The target is the chaperone modulator CbpM from Bacteroidota, or possibly one domain of it. The starting design is a nanobody of 123 residues that finds no dependable way to sit on it.

Target sequence: MNQDELVALKILCTHYEVDMSFFSRLHELDLIEIYTEKQVDYVHRDKVGDIERMIRLHMELDINHEGIDTIFNLLDKIDRLESEVTSMRNKLRRYEEDL

Starting design: QVKLEESGGGSVQAGGSLRLSCAASGHTEDADEWGWFRQVPGKEREGVARIYISIGLPWYADSVRDRFTISQDNAKNTVYLQMNSLKLEDTAIYYCTLPLYRGLSLRGRYDVWGQGTQVTVSS

Here is the predicted structure of the unmutated complex.
């Protein structure tokens, strides 16, 4: 059940030719969650897309771990601001309709 | 923009086999994962199989594990579903899907779906 949702990190290491240390550093920055079961390191299948994007930033653009952390924190901030704008628009529309 | 075209459905006796195909037209460079879903009339769609495009990592629902095989041909932008040892309960409309993402943000996700192809398994 939970094992069907997990992907061994070695698969990504082999495919992208990156060391396990790359993922350990992402984990230390709280960018990814790593699960250890029977001495094998896994990530959740649903997070593979984000992890592949982090690998692409590193391999294609030579962005280090701190740069990746900064990028994803900025993306989170954009999401929060967009949510606030949507909320404010909804409140303004209700106010205008009450008149 | 991206369109999915399914083929390979039809009628088959229980125990038989069918191979579904789904070809994408358009720009799919930001796609992560092909999916096959199925729907029995009156029920919600359920996931059948998925495959990550980059690493070829398959996933299967328990009900089809060891009977169905998902595969891809990246040069043709095509995903396949080989369905073996078909059972009556496999009768459904089968859909392919291709979630697309804009750049690095998951907020730019949108799902492209095929029109569906009928698979009918008879005794």
């Amino acid at each position: 059940m939970n094992q069907d949702e997990l992907v061994a990190l070695k698969i990504l290491c082999t495919h992208y030719e990156v060391d396990m240390s790359f993922f350990s550093r992402l984990h230390e920055l709280d960018l990814i969650e790593i699960y250890t079961e029977k001495q094998v390191d896994y990530v959740h299948r649903d997070k593979v897309g984000d992890i592949e994007r982090m690998i692409r930033l590193h391999m294609e653009l030579d962005i280090n771990h701190e740069g990746i952390d900064t990028i994803f924190n900025l993306l989170d901030k954009i999401d929060r601001l967009e949510s606030e704008v949507t909320s404010m628009r909804n409140k303004l529309r209700r106010y205008e309709e009450d008149l | 923009q991206v369109k999915l075209e399914e083929s390979g459905g039809g009628s088959v006796q229980a125990g038989g086999s069918l191979r579904l195909s789904c070809a994408a037209s358009g720009h799919t460079e930001d796609a992560d994962e092909w999916g096959w879903f199925r729907q029995v009339p009156g029920k919600e769609r359920e996931g059948v199989a998925r495959i990550y495009i980059s690493i070829g990592l398959p996933w299967y629902a328990d009900s089809v594990r060891d009977r169905f095989t998902i595969s891809q041909d990246n040069a043709k932008n095509t995903v396949y579903l080989q369905m073996n040892s078909l059972k009556l309960e496999d009768t459904a409309i089968y859909y392919c899907t291709l979630p697309l993402y804009r750049g690095l943000s998951l907020r730019g996700r949108y799902d492209v779906w095929g029109q569906g192809t009928q698979v009918t398994v008879s005794s």

All structures and outcomes here are computed, so every statement about binding is a prediction from a modelled interface. Residues are numbered sequentially along each chain, not by an antibody scheme. Substitutions are always in the binder, and each mutant is built on the best design so far.

## Mutant 1

D32E/S54N/W59T/P99R likely makes a much tighter binder than the starting design. A defined pose appears: in CDR2, Asn54 hydrogen-bonds to target Glu52 and Thr59 rests against target Arg45, while Glu32 in CDR1 meets target Gly49. Arg99 in CDR3 has no lasting partner. Credit cannot be divided among the four, and all are carried forward.

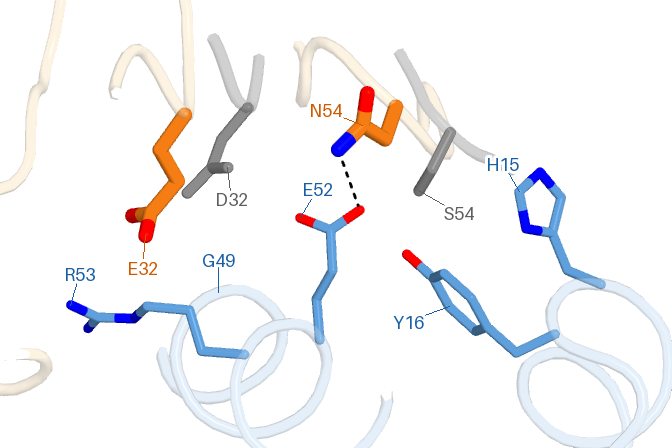
S54N and D32E near target Gly49 and Glu52, with old side chains gray, new ones orange and target residues blue. The close-ups each come from a single predicted structure, whose polar contacts are dashed; the text counts only contacts that most of the models share.

## Mutant 2

With N54Y/I55V/L106I, the complex is predicted to form far less readily. No reliable pose remains, and the mutant is dropped. Binder Asn54 had bonded to target Glu52, Ile55 lay against target His15 and Tyr16, and CDR3's Leu106 against target Arg53, Phe72 and Leu75. Even conservative hydrophobic swaps may spoil such fits, though the bulky tyrosine could equally be responsible.

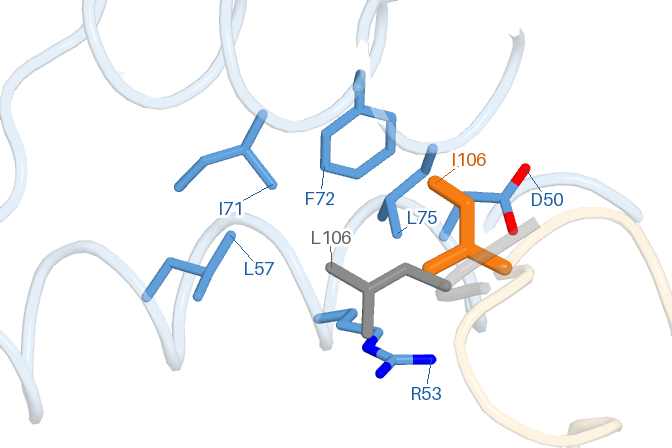
L106I beside target Arg53, Phe72 and Leu75.

## Mutant 3

As for E32R/L104I/L106A, the binder is expected to bind much worse. It loses its defined placement and is not kept. Binder Leu104 only grazed target Leu75, so likelier causes are the charge reversal beside target Gly49 or alanine's inability to cover the patch around target Phe72.

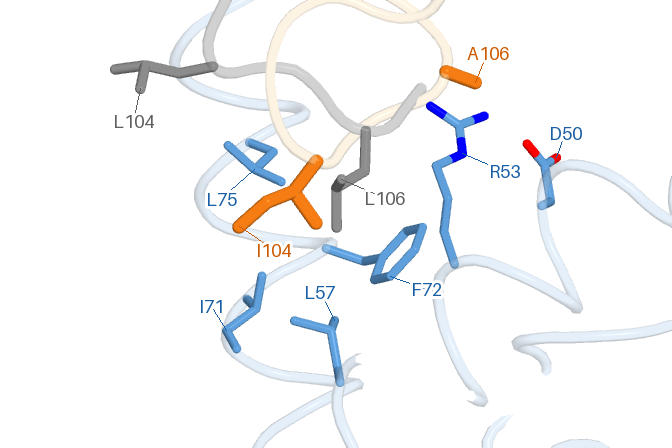
L104I and L106A, laid onto the earlier pose, near target Arg53, Phe72 and Leu75.

## Mutant 4

R50K/Y52W/N54Y/L57Q likely gives a far looser binder. This CDR2 rewrite has no trustworthy pose and is discarded. It disturbs Arg50's salt bridge to target Asp46, Tyr52's fit against target Arg45 and Val48, Asn54's hydrogen bond, and Leu57's contact with target Val7 and Val48. Larger rings may crowd the site, and glutamine is a poor match for valines.

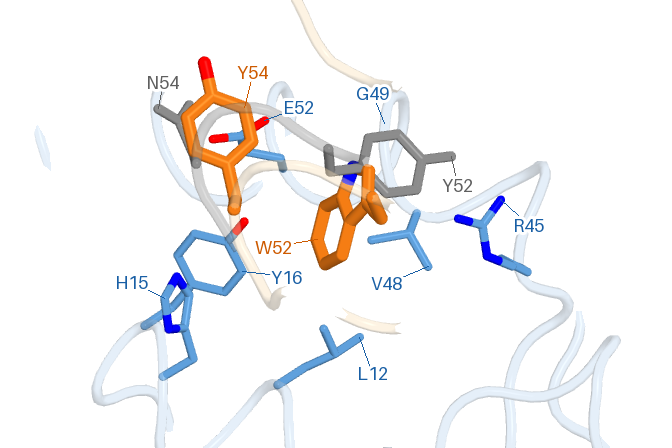
Y52W and N54Y near target Arg45, Val48 and Glu52.

## Mutant 5

With I55Y/G56Y/T59D/R109Q, the modelled complex forms much less readily. Binder Tyr55 reaches widely, to target Ile11, Leu12, His15, Val48 and Glu52, but leaves Tyr16, and binder Tyr56 finds no stable partner. Binder Asp59 sits near the like-charged target Glu5, and Gln109 in CDR3 gives up a salt bridge to target Asp50. The poorer charge matching may outweigh the added packing. Nothing is kept.

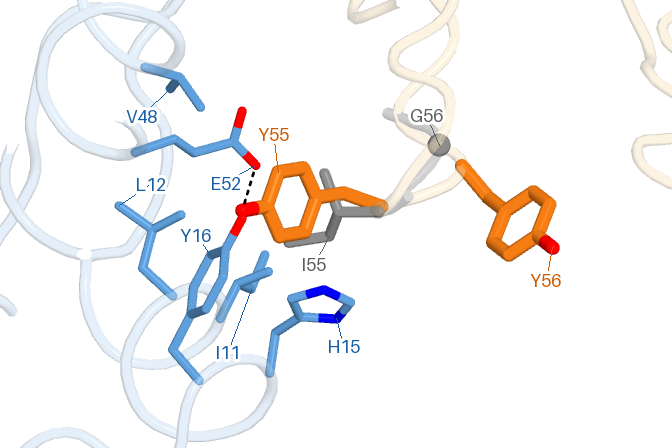
I55Y and G56Y near target Ile11, Leu12, His15 and Glu52, with the old binder laid onto the new pose.

## Mutant 6

As for Y52L/Y101P/L104R, the binder is predicted to bind better. The pose shifts. Where Leu104 hardly reached the target, Arg104 forms salt bridges with target Asp79 and Glu82, lies along Leu75 and Ile78, and bonds through its backbone to Arg53 and Asp79. A charged tip on a long aliphatic stem plausibly suits this mixed surface.

Binder Leu52 still touches target Arg45 but lacks tyrosine's hydrogen bond, and Pro101 gives up contact with target Arg53. Binder Arg50 now pairs with target Glu5. All three substitutions are carried forward.

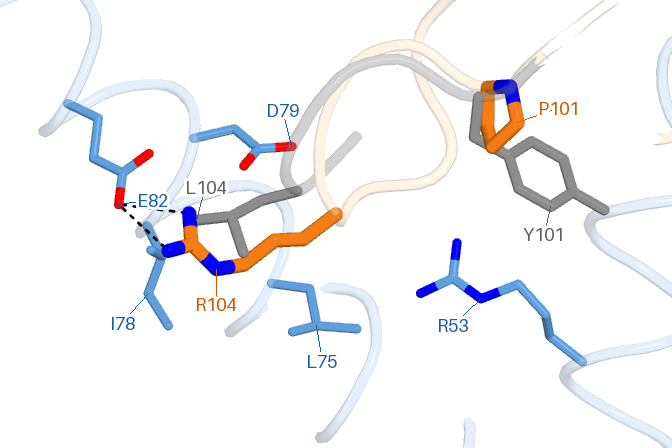
L104R and Y101P near target Arg53, Leu75, Asp79 and Glu82, with the old binder laid onto the new pose.

## Mutant 7

N54S/R99P/R104L likely loosens binding greatly. Binder Ser54 preserves the hydrogen bonds to target His15 and Glu52, but not the packing against the latter. Pro99 loses the salt bridge Arg99 had acquired with target Asp46, and Leu104 merely brushes target Leu75. Removing both arginines from acidic partners probably explains much of the loss, and the reversions are rejected.

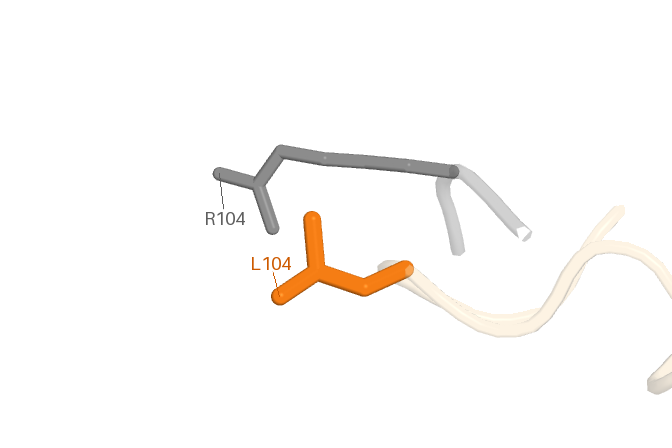
R104L, with the old binder laid onto the new pose and no target residue close enough to draw.

## Mutant 8

With L52E/S105H, the complex is expected to form far less readily. Binder Glu52 leaves target Arg45 for Val48 and comes close to the target's own Glu52, a likely repulsion. In CDR3, His105 still bonds to target Asp79 but loses serine's close fit against target Leu75 and Asp76. Neither is kept.

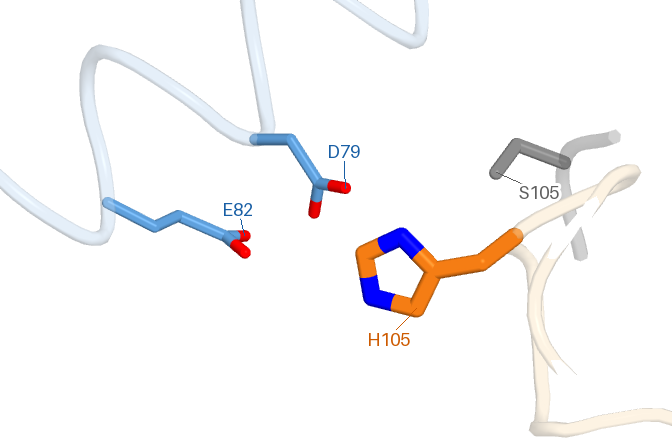
S105H near target Asp79 and Glu82, with the old binder laid onto the new pose.

## Mutant 9

As for D30N/P58T, the binder ends up with better predicted binding. Neither position, in CDR1 and CDR2 respectively, touches the target consistently before or after, so contacts do not explain the gain. Shedding a negative charge or freeing the loop backbone might help. Both are carried forward.

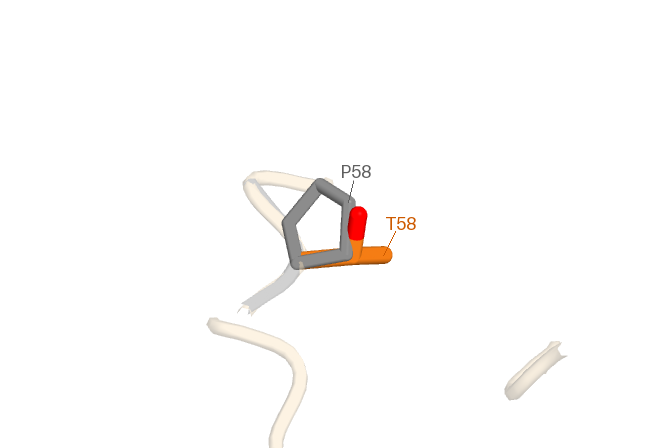
P58T, with no target residue close enough to draw.

## Mutant 10

T59P/R104Y/L106F likely yields a looser binder. Binder Pro59 touches target Arg45 but cannot make threonine's hydrogen bond to it. Tyr104 lies against target Ile78 and Glu82 without the salt bridges, and Phe106 trades leucine's contacts with target Asp50, Met54 and Phe72 for Arg53. The rings seem to compensate only partly, and the mutant is set aside.

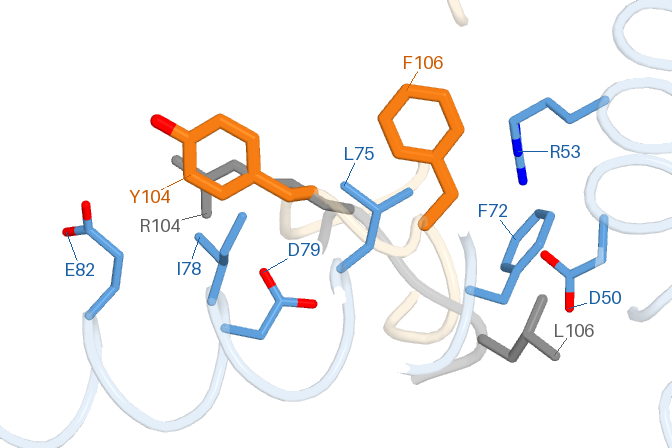
R104Y and L106F near target Arg53, Phe72, Ile78 and Glu82.

## Mutant 11

With E32F/I55N/R99K/R104V, the modelled complex forms much less readily. No convincing pose survives, and the mutant is dropped. Valine cannot reproduce binder Arg104's salt bridges, and asparagine is polar where Ile55 met target Leu12, His15 and Tyr16. The changes facing target Gly49 and Asp46 may also contribute.

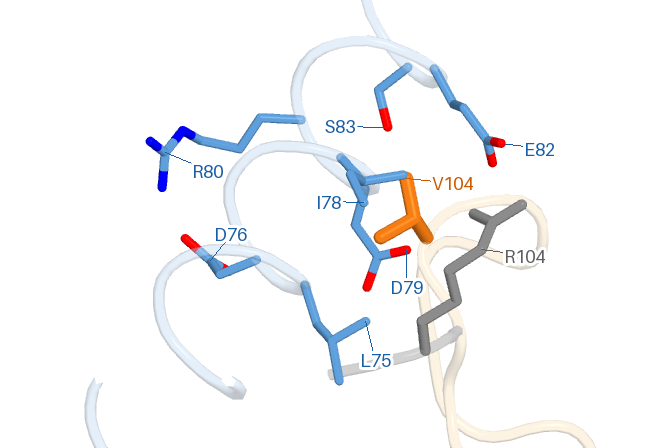
R104V, laid onto the earlier pose, near target Leu75, Asp79 and Glu82.

## Mutant 12

As for L52Q/I55L/R104L, the binder is computed to bind far worse. Binder Gln52 moves from target Arg45 to Val48 and hydrogen-bonds to target Glu52. Binder Leu55 keeps target Leu12 and His15 but misses Tyr16, and Leu104 again loses the salt bridges. The new hydrogen bond apparently cannot repay these losses, and nothing is kept.

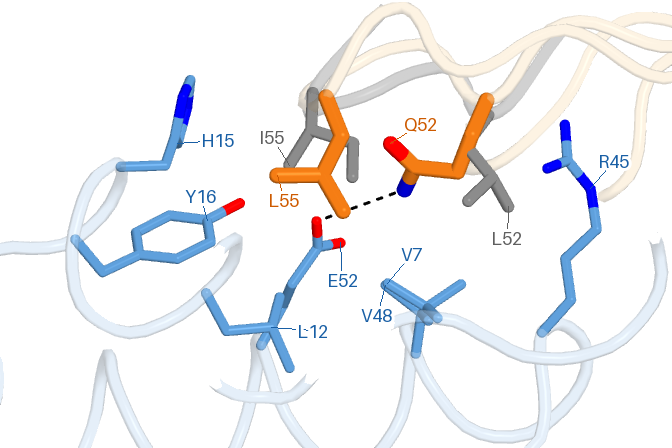
I55L and L52Q near target Leu12, His15, Tyr16 and Glu52.

## Mutant 13

N54H/L57R likely makes a much looser binder. Binder His54 holds on to target Glu52 but loses the backbone bond to target His15. Binder Arg57 bonds to the backbone of target Leu6, abandoning leucine's contacts with target Val7, Ile11 and Arg45. Binder Ile55 also slips off target Tyr16. A charged side chain seems ill suited to this hydrophobic patch, and the pair is rejected.

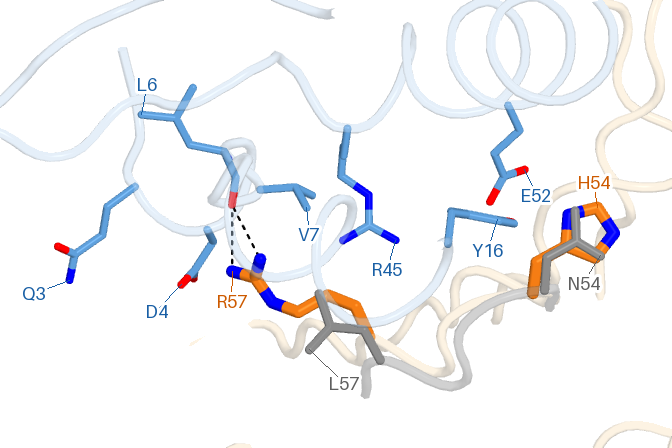
N54H and L57R near target Leu6, Val7, Arg45 and Glu52.

## Mutant 14

With I55T/L57S/G103R, the complex is predicted to form far less readily. Binder Thr55 touches only target Ile11, and Ser57 scarcely reaches target Val7 and Arg45. In CDR3, Arg103 finds no regular partner, though glycine had skimmed target Asp79. Small polar residues probably leave the hydrophobic surface poorly covered. The mutant is dropped.

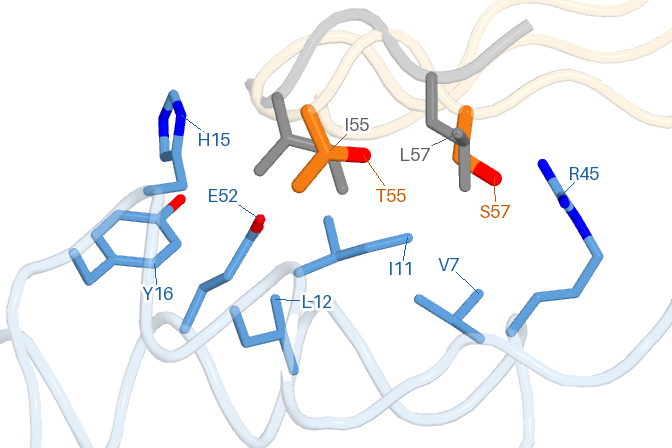
I55T and L57S near target Val7, Ile11, Leu12 and Tyr16.

## Mutant 15

As for L52Y/T59W/R104L, the binder is expected to bind much worse. Binder Tyr52 regains target Val48 and its bond to the Arg45 backbone, while Trp59 exchanges a hydrogen bond with target Arg45 for contact with Asp4. Binder Leu104 retains only backbone bonds, and Arg50 parts from target Glu5. The lost salt bridges are a plausible cause, and these reversions are not kept.

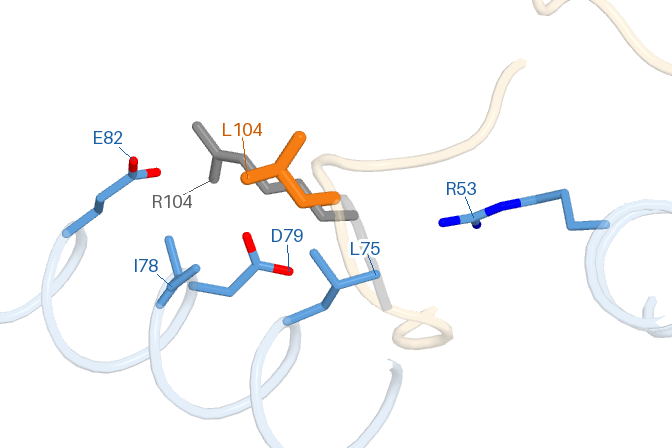
R104L beside target Arg53, Leu75, Asp79 and Glu82.

## Mutant 16

R50K/R107Y/R109D likely weakens binding sharply. Binder Lys50 keeps the salt bridge to target Glu5 but loses arginine's contacts with target Asp4 and Arg45. In CDR3, Tyr107 leaves target Asp79, and Asp109 forfeits the salt bridge to target Asp50. Stripping positive charge from a loop facing acidic residues probably hurts, and the mutant is discarded.

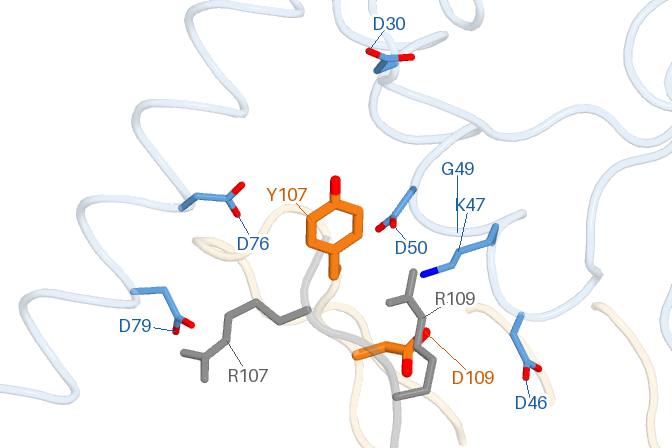
R107Y and R109D near target Asp46, Asp50 and Asp79.

## Mutant 17

With L52Y/R104L, the modelled complex forms much less readily. Binder Tyr52 again adds contacts at target Arg45 and Val48, but Leu104 loses the salt bridges and neighbouring Ser105 loses its hold on target Leu75 and a hydrogen bond to Asp79. Since Pro101 remains, Y101P alone seems unlikely to explain the gain in mutant 6. Neither reversion is kept.

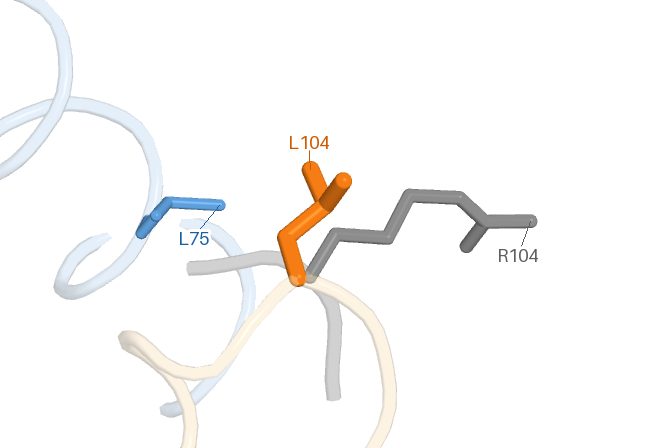
R104L near target Leu75, with the old binder laid onto the new pose.

## Mutant 18

As for R104L/S105R, the binder is predicted to bind worse. Binder Leu104 only skims target Leu75, but Arg105 takes over the salt bridges to target Asp79 and Glu82, at the cost of serine's hydrogen bonds. The loss is milder than in the other R104L mutants, suggesting that a nearby positive charge partly compensates. The pair is not kept.

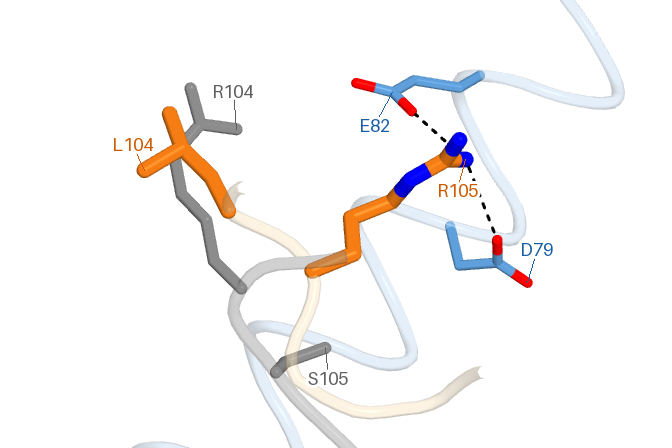
S105R and R104L near target Asp79 and Glu82, with the old binder laid onto the new pose.

## What the target wants

The best design overall is mutant 9, which carries D30N/D32E/Y52L/S54N/P58T/W59T/P99R/Y101P/L104R. Its predicted binding is far better than the start's, and its modelled interface is moderately confident.

Final design: QVKLEESGGGSVQAGGSLRLSCAASGHTENAEEWGWFRQVPGKEREGVARILINIGLTTYADSVRDRFTISQDNAKNTVYLQMNSLKLEDTAIYYCTLRLPRGRSLRGRYDVWGQGTQVTVSS

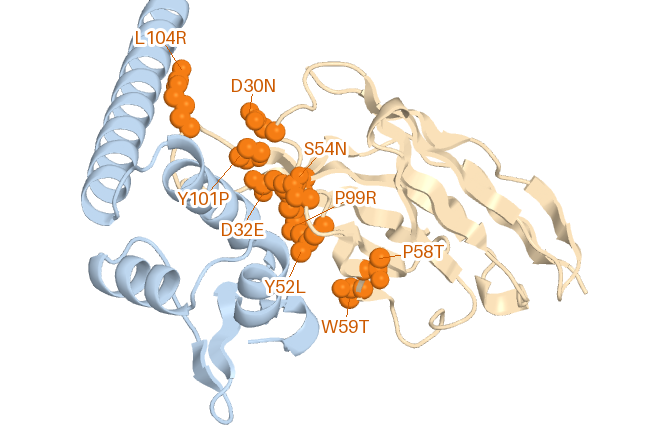
The final complex, with the target pale blue, the binder pale orange and side chains that differ from the start as orange spheres.

Every mutant combines substitutions, so preferences at single positions are inferences. The predictions favor arginines facing the target's acidic residues: binder Arg104 at Asp79 and Glu82, Arg99 at Asp46, Arg109 at Asp50 and Arg50 at Glu5.

They also favor well-fitted aliphatic side chains, with binder Ile55 against target Leu12, His15 and Tyr16, Leu57 against target Val7 and Ile11, and Leu106 against target Met54 and Phe72. Compact polar residues supply hydrogen bonds: binder Asn54 to target Glu52, Thr59 to target Arg45 and Ser105 to target Asp79. Binder Leu52 and Glu33 also meet target Arg45, the latter through a salt bridge.

The predictions disfavor acidic residues at binder positions 52, 59 and 109, polar replacements at 55 and 57, bulky rings at 54, and above all giving up the positive charge at 104.